# Replacements in a minibinder against an Algoriella SEC-C protein

A phenylalanine one place from the end of the target chain marked one edge of the site, which stretched across strands and helices rich in aromatic and acidic residues. The target was a SEC-C motif-containing protein from Algoriella, possibly a single domain of it, and the binder had 65 residues in three helices.

Target sequence: MNCPCCSGKPYENCCEPFHLAKENPENPEQLMRSRYTAFAKVLTDYLVETTHFSTQKLHDAKDIENWAKSNKWLKLEIVFAKDDKVRFRAFYQDQKGDIYEHDELSTFKKENGKWFYLDGEFY

Starting binder: MSERDRRSLERLKKKAERLLEERGPDAAKRFVKGVYPFFGNPAQKEVYRELKKFVDELVAKARAQ

Structure prediction before any mutation:
Amino acid sequence: MNCPCCSGKPYENCCEPFHLAKENPENPEQLMRSRYTAFAKVLTDYLVETTHFSTQKLHDAKDIENWAKSNKWLKLEIVFAKDDKVRFRAFYQDQKGDIYEHDELSTFKKENGKWFYLDGEFY
Amino acid sequence: MSERDRRSLERLKKKAERLLEERGPDAAKRFVKGVYPFFGNPAQKEVYRELKKFVDELVAKARAQ
Repeated sequence: MNCPCCSGKPYENCCEPFHLAKENPENPEQLMRSRYTAFAKVLTDYLVETTHFSTQKLHDAKDIENWAKSNKWLKLEIVFAKDDKVRFRAFYQDQKGDIYEHDELSTFKKENGKWFYLDGEFY
Repeated sequence: MSERDRRSLERLKKKAERLLEERGPDAAKRFVKGVYPFFGNPAQKEVYRELKKFVDELVAKARAQ
């Protein structure tokens, strides 16, 4: 199956090794793709675990789960990835069939050799 | 709210106003829904809430005209 992150690779050769903790993302883009795929597959523990500690406690895991389940995740576009930042657009469809675009510049932080999602700006 | 977040909110408000003028209330409301912070922290949620409040008021005013 093609990975939901739209890399063009099968899931098992793209994001699955990260979700199974066999490997760690090497850069922010890989982490972003794995988090989008986790969102599309409703892997809520992965989303919490890959969020930087400084912001992690502020997230409601149940809200994340409910939001992920309530939408059909259509496509991820990486606009650019440079240094500690990734600009992306995520496209999703609600239960009424309406399509939405989420446009975000995300910032990541490396701690002890691992990348974590820190925060983002919306566009 | 940080200065970065305030500037982001102002940018988003201007885009919502433009969408309302060019494409109508539904386009502005859809834009706000797309801003919902599914990866976000409280600061991101605050920006979303303020934008939603702004757009709801803007649309209400437009419909009263």

All structures and binding changes came from a computational model, and none was measured. Each step was compared with the template, the best design up to that point, and every replacement was in the binder.

## Step 1

Before p.Arg11Glu/p.Leu12Tyr/p.Gly34Arg/p.Phe38Lys, Arg11 and Leu12 met the target's terminal Phe122 and Tyr123, Gly34's backbone bonded to target His102, and Phe38 sat among target Phe39, Trp67, Trp73, Ala90 and His102. Predicted binding dropped sharply, and no reliable pose emerged. Putting lysine's charge among aromatic rings was probably costly, but the four effects could not be separated.

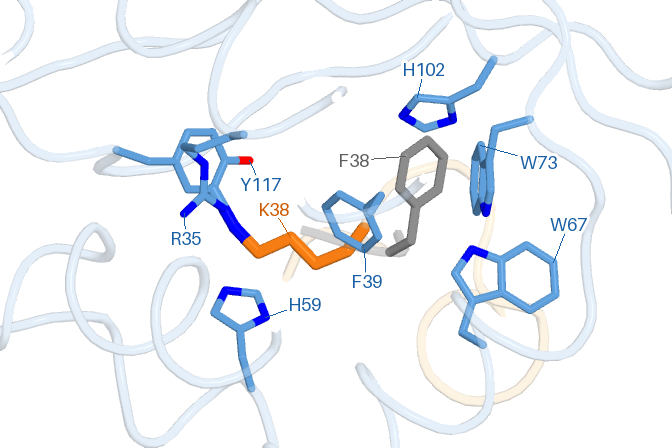
The p.Phe38Lys site with target Phe39, Trp67, Trp73 and His102, the old side chain gray, the new one orange and target residues blue. The close-ups each come from a single predicted structure, whose polar contacts are dashed; the text counts only contacts that most of the models share.

## Step 2

In helix 1, p.Ser8Val changed a serine that only grazed target Glu121. It made for a worse binder in the model. Val8 lay against target Glu121 and Phe122, but the binder shifted, and Lys33 lost target Tyr92 and Tyr100. New salt bridges elsewhere apparently did not compensate.

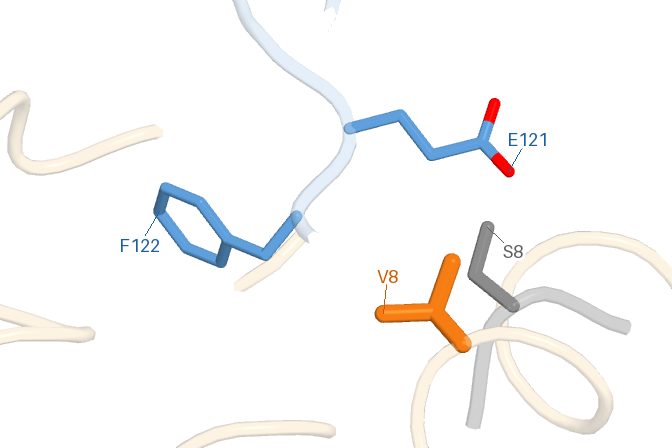
The p.Ser8Val site with target Glu121 and Phe122.

## Step 3

Next came p.Leu12Ala/p.Arg30Asn/p.Lys33Ala/p.Lys45Pro. Leu12 touched target Phe122 and Tyr123, Arg30 paired with target Asp98, Lys33 met target Tyr92 and Tyr100, and Lys45 had no lasting partner. The set seemed to hurt predicted binding. Pro45 reached target Leu58, but neither alanine held a contact, and Asn30 kept only target Tyr100. Shortening three interface side chains plausibly removed too much surface.

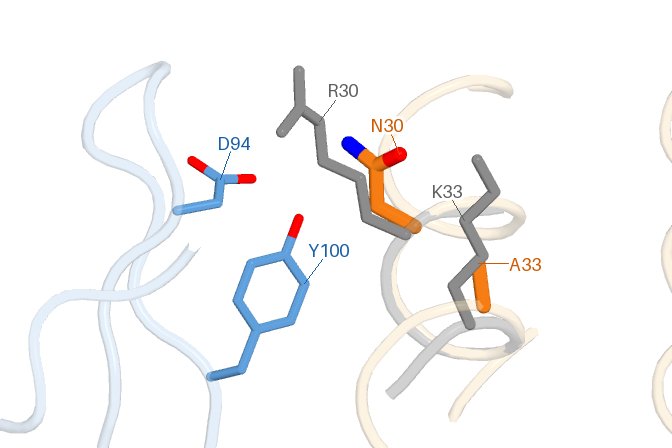
The p.Arg30Asn/p.Lys33Ala sites with target Asp94 and Tyr100, the old binder overlaid on the new pose.

## Step 4

The set p.Arg4Tyr/p.Arg11Trp/p.Leu12Ile/p.Val35Ile altered Arg4, salt-bridged to target Asp119, and three residues touching target Phe122. Predicted affinity fell far below the template's, with no dependable pose. Removing two arginines beside the target's acidic end may have contributed.

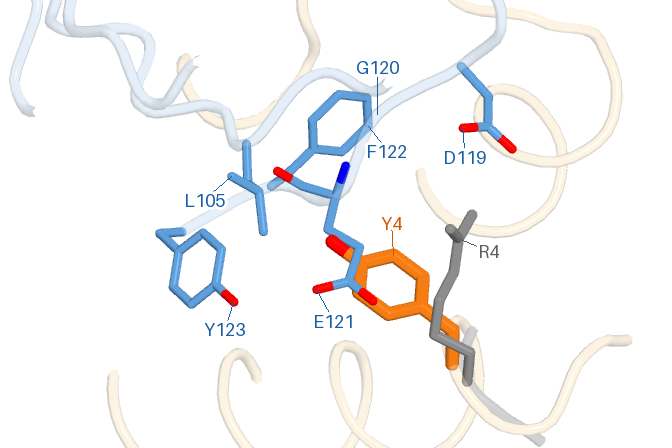
The p.Arg4Tyr site with target Asp119, Glu121 and Phe122, the variant overlaid on the earlier pose.

## Step 5

In p.Leu12Met/p.Arg30Lys/p.Phe38Leu/p.Asn41Glu, the first three positions met the target's chain end, Asp98 and aromatic pocket respectively, while loop residue Asn41 brushed target Thr55 and Asp119. The model placed the variant about level with the template. Leu38 kept only target Phe39 and His102, and Glu41 came close to the like charge of target Asp119. In the shifted pose, however, Lys30 reached target Trp67 and Asn71, and Arg7 paired with target Glu121. Gains and losses may have cancelled.

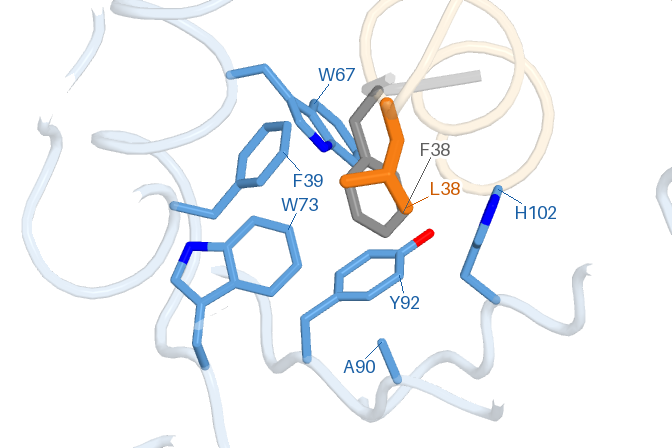
The p.Phe38Leu site with target Phe39, Trp67, Trp73 and His102.

## Step 6

In helix 2, p.Gly34Ser added a side chain where the backbone bonded to target His102. The variant roughly matched the template in predicted binding and was not kept. Ser34 retained that bond, suggesting room for a small side chain in this pose.

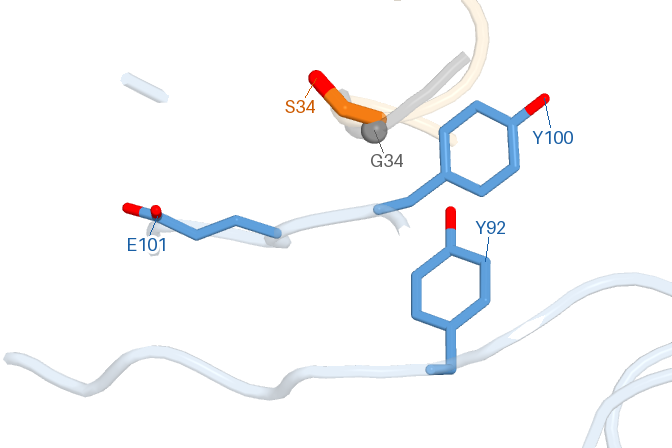
The p.Gly34Ser site with target Tyr92, Tyr100 and Glu101.

## Step 7

Tried alone, p.Phe38Leu replaced the ring lodged among target Phe39, Trp67, Trp73, Ala90 and His102. Binding dropped, according to the model. Leu38 lost target Trp67 and Ala90, so it probably filled the pocket less well than a flat aromatic ring. The other replacements in step 5 may have masked this cost.

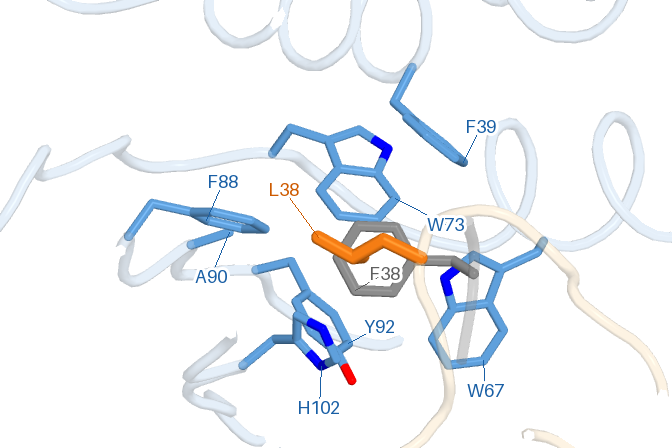
The p.Phe38Leu site with target Phe39, Trp67, Trp73, Ala90 and His102.

## Step 8

Before p.Arg30Met/p.Phe31Asp/p.Val35Thr/p.Phe38Ser, Arg30 paired with target Asp98, Phe31 grazed target Tyr123, Val35 touched target Phe122, and Phe38 filled the pocket. The set made for a worse predicted binder. Met30 could not form the salt bridge, Asp31 found no stable partner, and Ser38 touched only target Phe122, as did Thr35. Vacating the pocket was a likely cause, though it was not isolated.

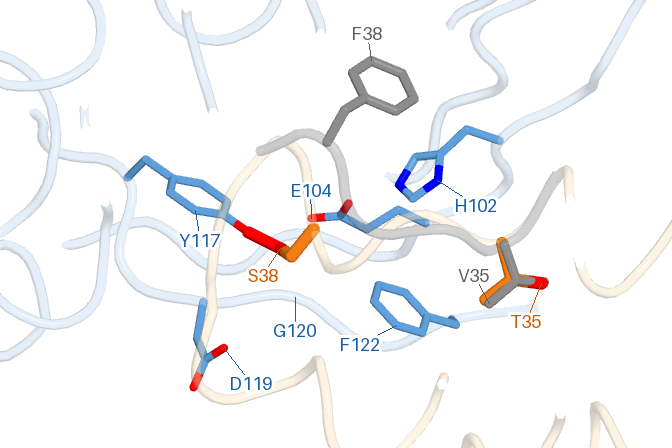
The p.Phe38Ser/p.Val35Thr sites with target His102, Tyr117 and Phe122, the old binder overlaid on the new pose.

## Step 9

With p.Arg11Leu, a hydrophobic residue replaced the arginine that bonded to the backbone of target Phe122 and lay against target Tyr123. This seemed to hurt binding in the model. Leu11 kept the ring contact but could not make the hydrogen bond, and the pose moved, suggesting that packing alone did not replace arginine's polar tip.

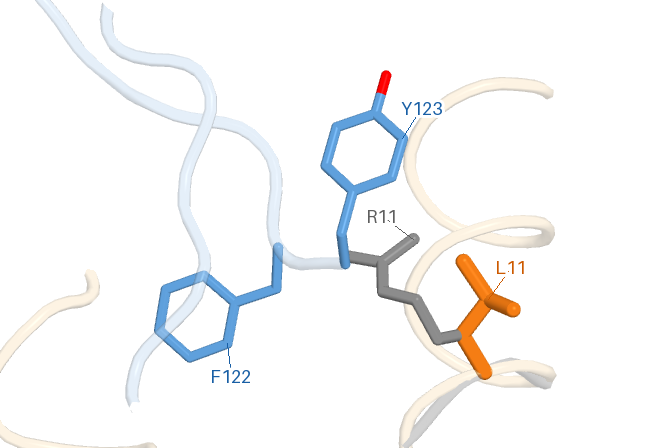
The p.Arg11Leu site with target Phe122 and Tyr123, the old binder overlaid on the new pose.

## Step 10

The replacement p.Leu12Lys changed the leucine resting on target Phe122 and Tyr123. Computed affinity decreased greatly, and the model found no convincing pose. A charge was probably poorly tolerated against these rings.

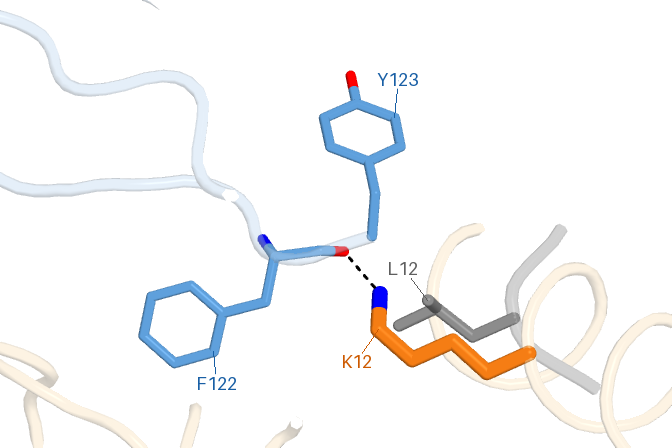
The p.Leu12Lys site with target Phe122 and Tyr123.

## Step 11

At the same position, p.Leu12Val shortened the side chain that touched those two rings. The prediction placed it about level with the template, which stayed. Val12 kept only target Phe122, and the pose shifted so that Lys15 paired with target Glu101. Nonpolar character seemed to matter more here than exact size.

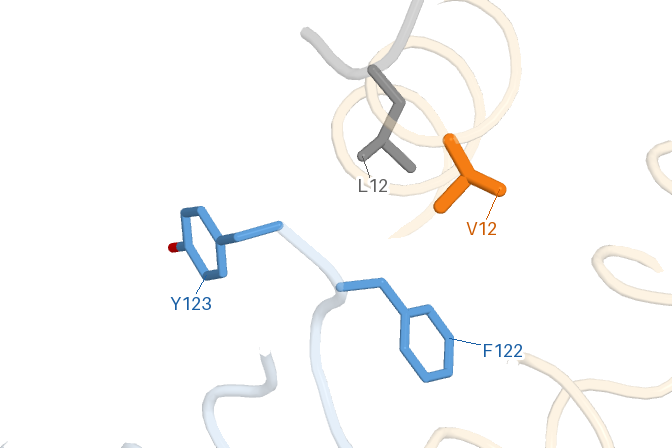
The p.Leu12Val site with target Phe122 and Tyr123.

## Step 12

The replacement p.Arg11Asp reversed the charge of the residue bonded to target Phe122's backbone. It badly underperformed the template in the model, leaving no trustworthy pose. Repulsion from target Glu121 could explain why aspartate fared worse than leucine, and would also fit the glutamate in step 1.

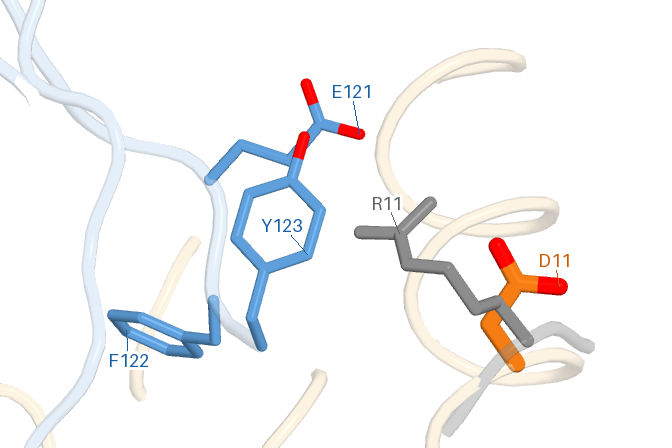
The p.Arg11Asp site with target Glu121, Phe122 and Tyr123.

## Step 13

In the loop after helix 2, p.Phe39Ser removed the binder's ring from target Met32, Leu47 and Tyr117. Predicted binding rose, and the variant became the template. Ser39 merely skimmed target Phe122, but the binder repositioned: Arg7 paired with target Glu121 and Ser8 engaged target Phe122, while Lys33 lost target Tyr92 and Tyr100. The ring may have enforced a less favorable pose, although similar shifts had brought no gain earlier, so the contacts explained this only partly.

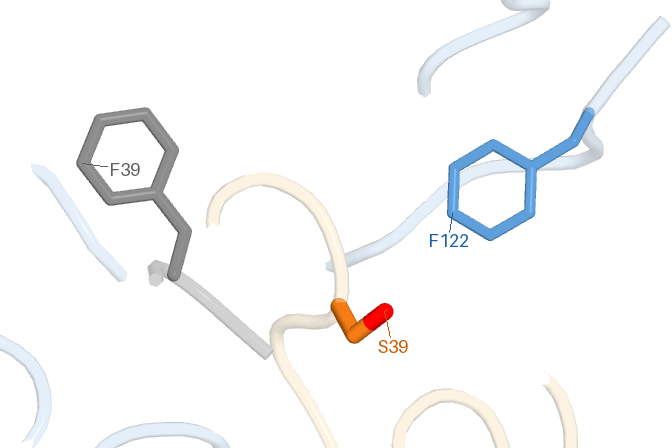
The p.Phe39Ser site with target Phe122, the old binder overlaid on the new pose.

## Step 14

Late in helix 2, p.Pro37Tyr replaced a proline that now rested on target Trp67. It made for a better predicted binder and was carried forward. Tyr37 covered target Asp63, Ile64 and Trp67. The larger ring probably buried more of that target helix, while its hydroxyl suited a partly polar surface.

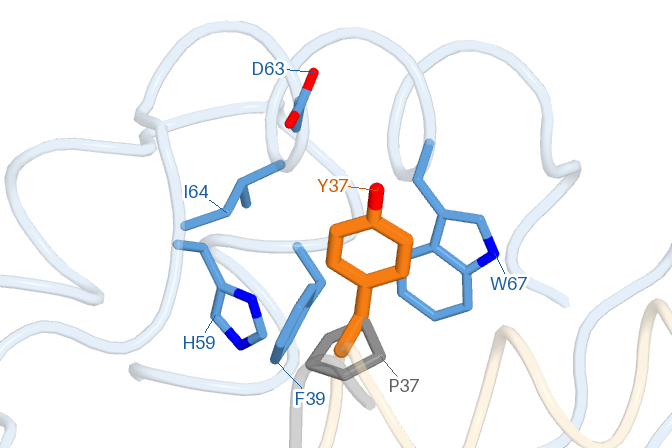
The p.Pro37Tyr site with target Asp63, Ile64 and Trp67.

## Step 15

On this template, p.Gly34Ser altered a glycine now in faint contact with target Trp67 and Tyr92. It seemed to hurt predicted binding. Ser34 touched the tryptophan and hydrogen-bonded to the tyrosine, but Leu19 lost target Tyr100 and Arg23 lost target Asp98. The new pose perhaps left less room than the one in step 6.

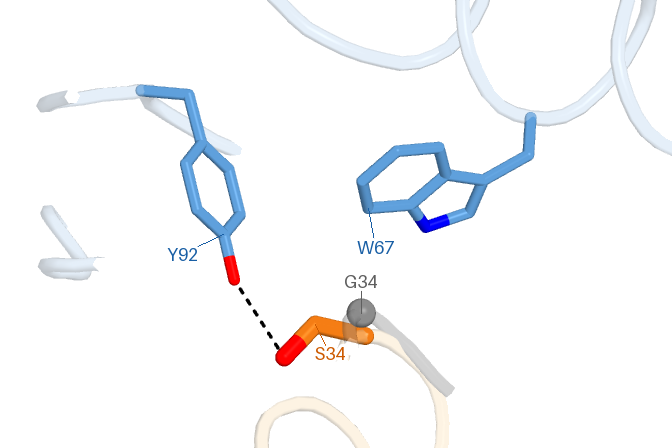
The p.Gly34Ser site with target Trp67 and Tyr92.

## Step 16

Before p.Arg4Gln/p.Lys15His/p.Gly34Tyr/p.Gln44Glu, Arg4 and Lys15 paired with target Asp119 and Glu101 respectively, Gly34 lay near target Trp67, and Gln44 bonded to target Gly120's backbone. Modelled affinity decreased steeply. Tyr34 made fresh contacts with target Trp67, Asn71, Tyr92 and Tyr100, but both salt bridges vanished and Glu44 lost the backbone bond. A more negative binder probably suited this acidic surface poorly.

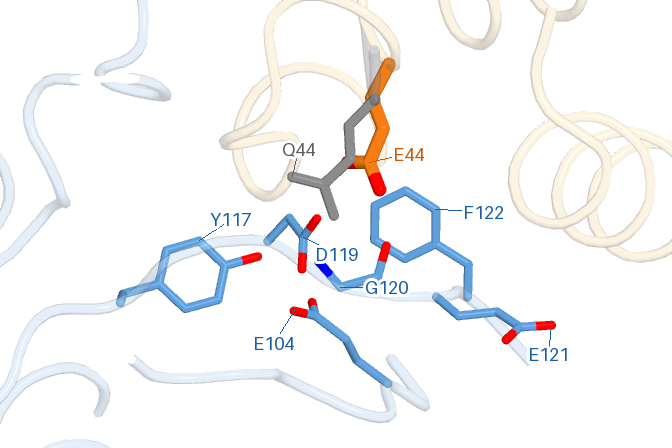
The p.Gln44Glu site with target Asp119, Gly120, Glu121 and Phe122.

## Step 17

The set p.Arg4Thr/p.Arg11Gln/p.Arg30Tyr/p.Val35Met changed arginines paired with target Asp119 and Glu121, a third bonded to target Ser70 and Asn71, and a valine on target Phe122. The model placed it about level with the template, and it was not kept. Both salt bridges went, but Tyr30 retained its position's hydrogen bonds and added target Tyr92, while Met35 stayed on target Phe122. Extra packing may have offset the loss, so these arginines were not indispensable in every context.

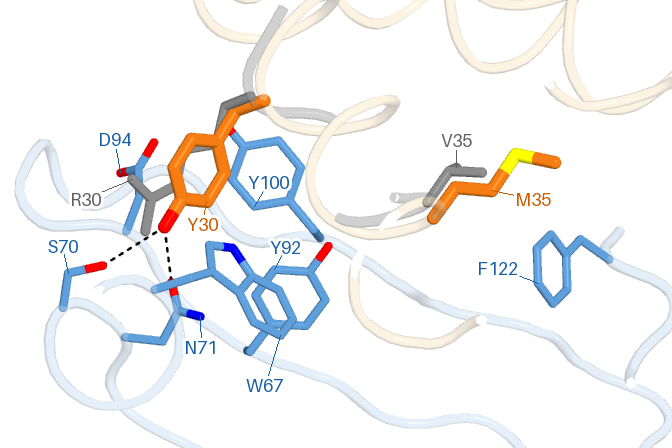
The p.Arg30Tyr/p.Val35Met sites with target Ser70, Asn71, Tyr92 and Phe122.

## Step 18

Before p.Leu20Val/p.Ala27Val/p.Lys33Ile/p.Gly40Phe, Leu20 had no regular partner, Ala27 grazed target Asp98 and Tyr100, Lys33 lay on target Trp67, and Gly40's backbone bonded to target Thr55. The set outperformed the template in predicted binding and replaced it. Phe40 settled among target Phe39, Thr51, His59 and Tyr117, and Val27 pressed on target Asp98 and Tyr100, while Val20 and Ile33 touched little or nothing. The added packing was a plausible cause, but no replacement was tested alone.

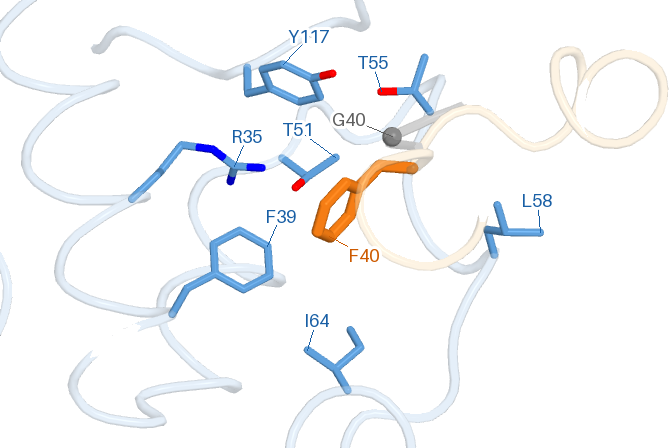
The p.Gly40Phe site with target Phe39, Thr51, Thr55 and Tyr117.

## Step 19

The set p.Arg4Gln/p.Val27Ile/p.Gly34Pro/p.Phe40Glu changed Arg4, paired with target Asp119, Val27 on target Asp98 and Tyr100, Gly34 near target Trp67, and the Phe40 ring by target Phe39 and His59. Binding dropped sharply in the model. Ile27 kept its position's contacts, and Glu40 paired with target Arg35 but lost target Phe39 and His59. Gln4 offered only a hydrogen bond in place of the salt bridge, and Pro34 may have strained helix 2. Any of these changes could have contributed.

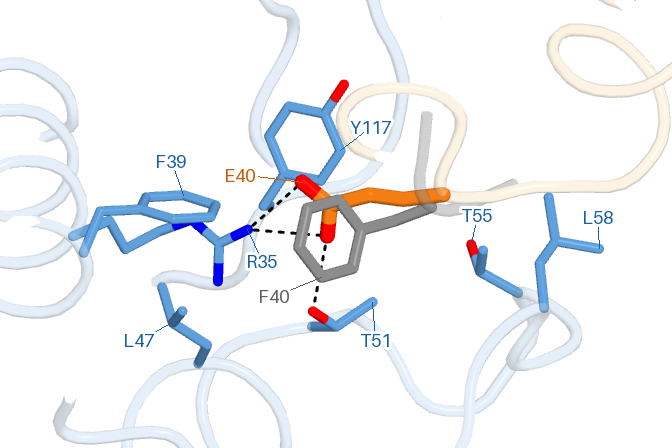
The p.Phe40Glu site with target Arg35, Phe39, Thr51 and Tyr117.

## The resulting design

The best design came from step 18 and carried p.Leu20Val/p.Ala27Val/p.Lys33Ile/p.Pro37Tyr/p.Phe39Ser/p.Gly40Phe. Its interface was modelled with confidence, and it was predicted to bind far better than the starting binder.

Final binder: MSERDRRSLERLKKKAERLVEERGPDVAKRFVIGVYYFSFNPAQKEVYRELKKFVDELVAKARAQ

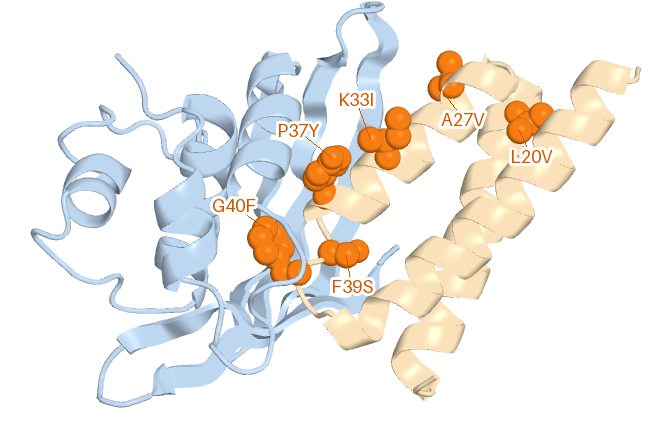
The whole final complex, with the target pale blue, the binder pale orange and the side chains that differ from the start as orange spheres.

## What the target wanted

The predictions favored a cluster of binder rings: Tyr37 over target Ile64 and Trp67, Phe38 in the pocket lined by target Phe39, Trp67, Trp73 and His102, and, on less direct evidence, Phe40 by target His59 and Tyr117. Between them, position 39 did better as serine than as phenylalanine.

Along helix 1, they favored positive residues facing the target's acids, with Arg4 at target Asp119, Arg7 and Arg11 at target Glu121, and Lys15 at target Glu101. Against target Phe122, position 8 preferred serine to valine, and position 12 suited a modest nonpolar side chain. In helix 2, Val27 and Arg30 covered the target strand around Asp98 and Tyr100, and glycine was the safest choice at 34.

The predictions argued against an acid at binder position 11, lysine at 12, a smaller side chain at 38, and combinations that made the binder more negative beside target Asp119 and Glu121.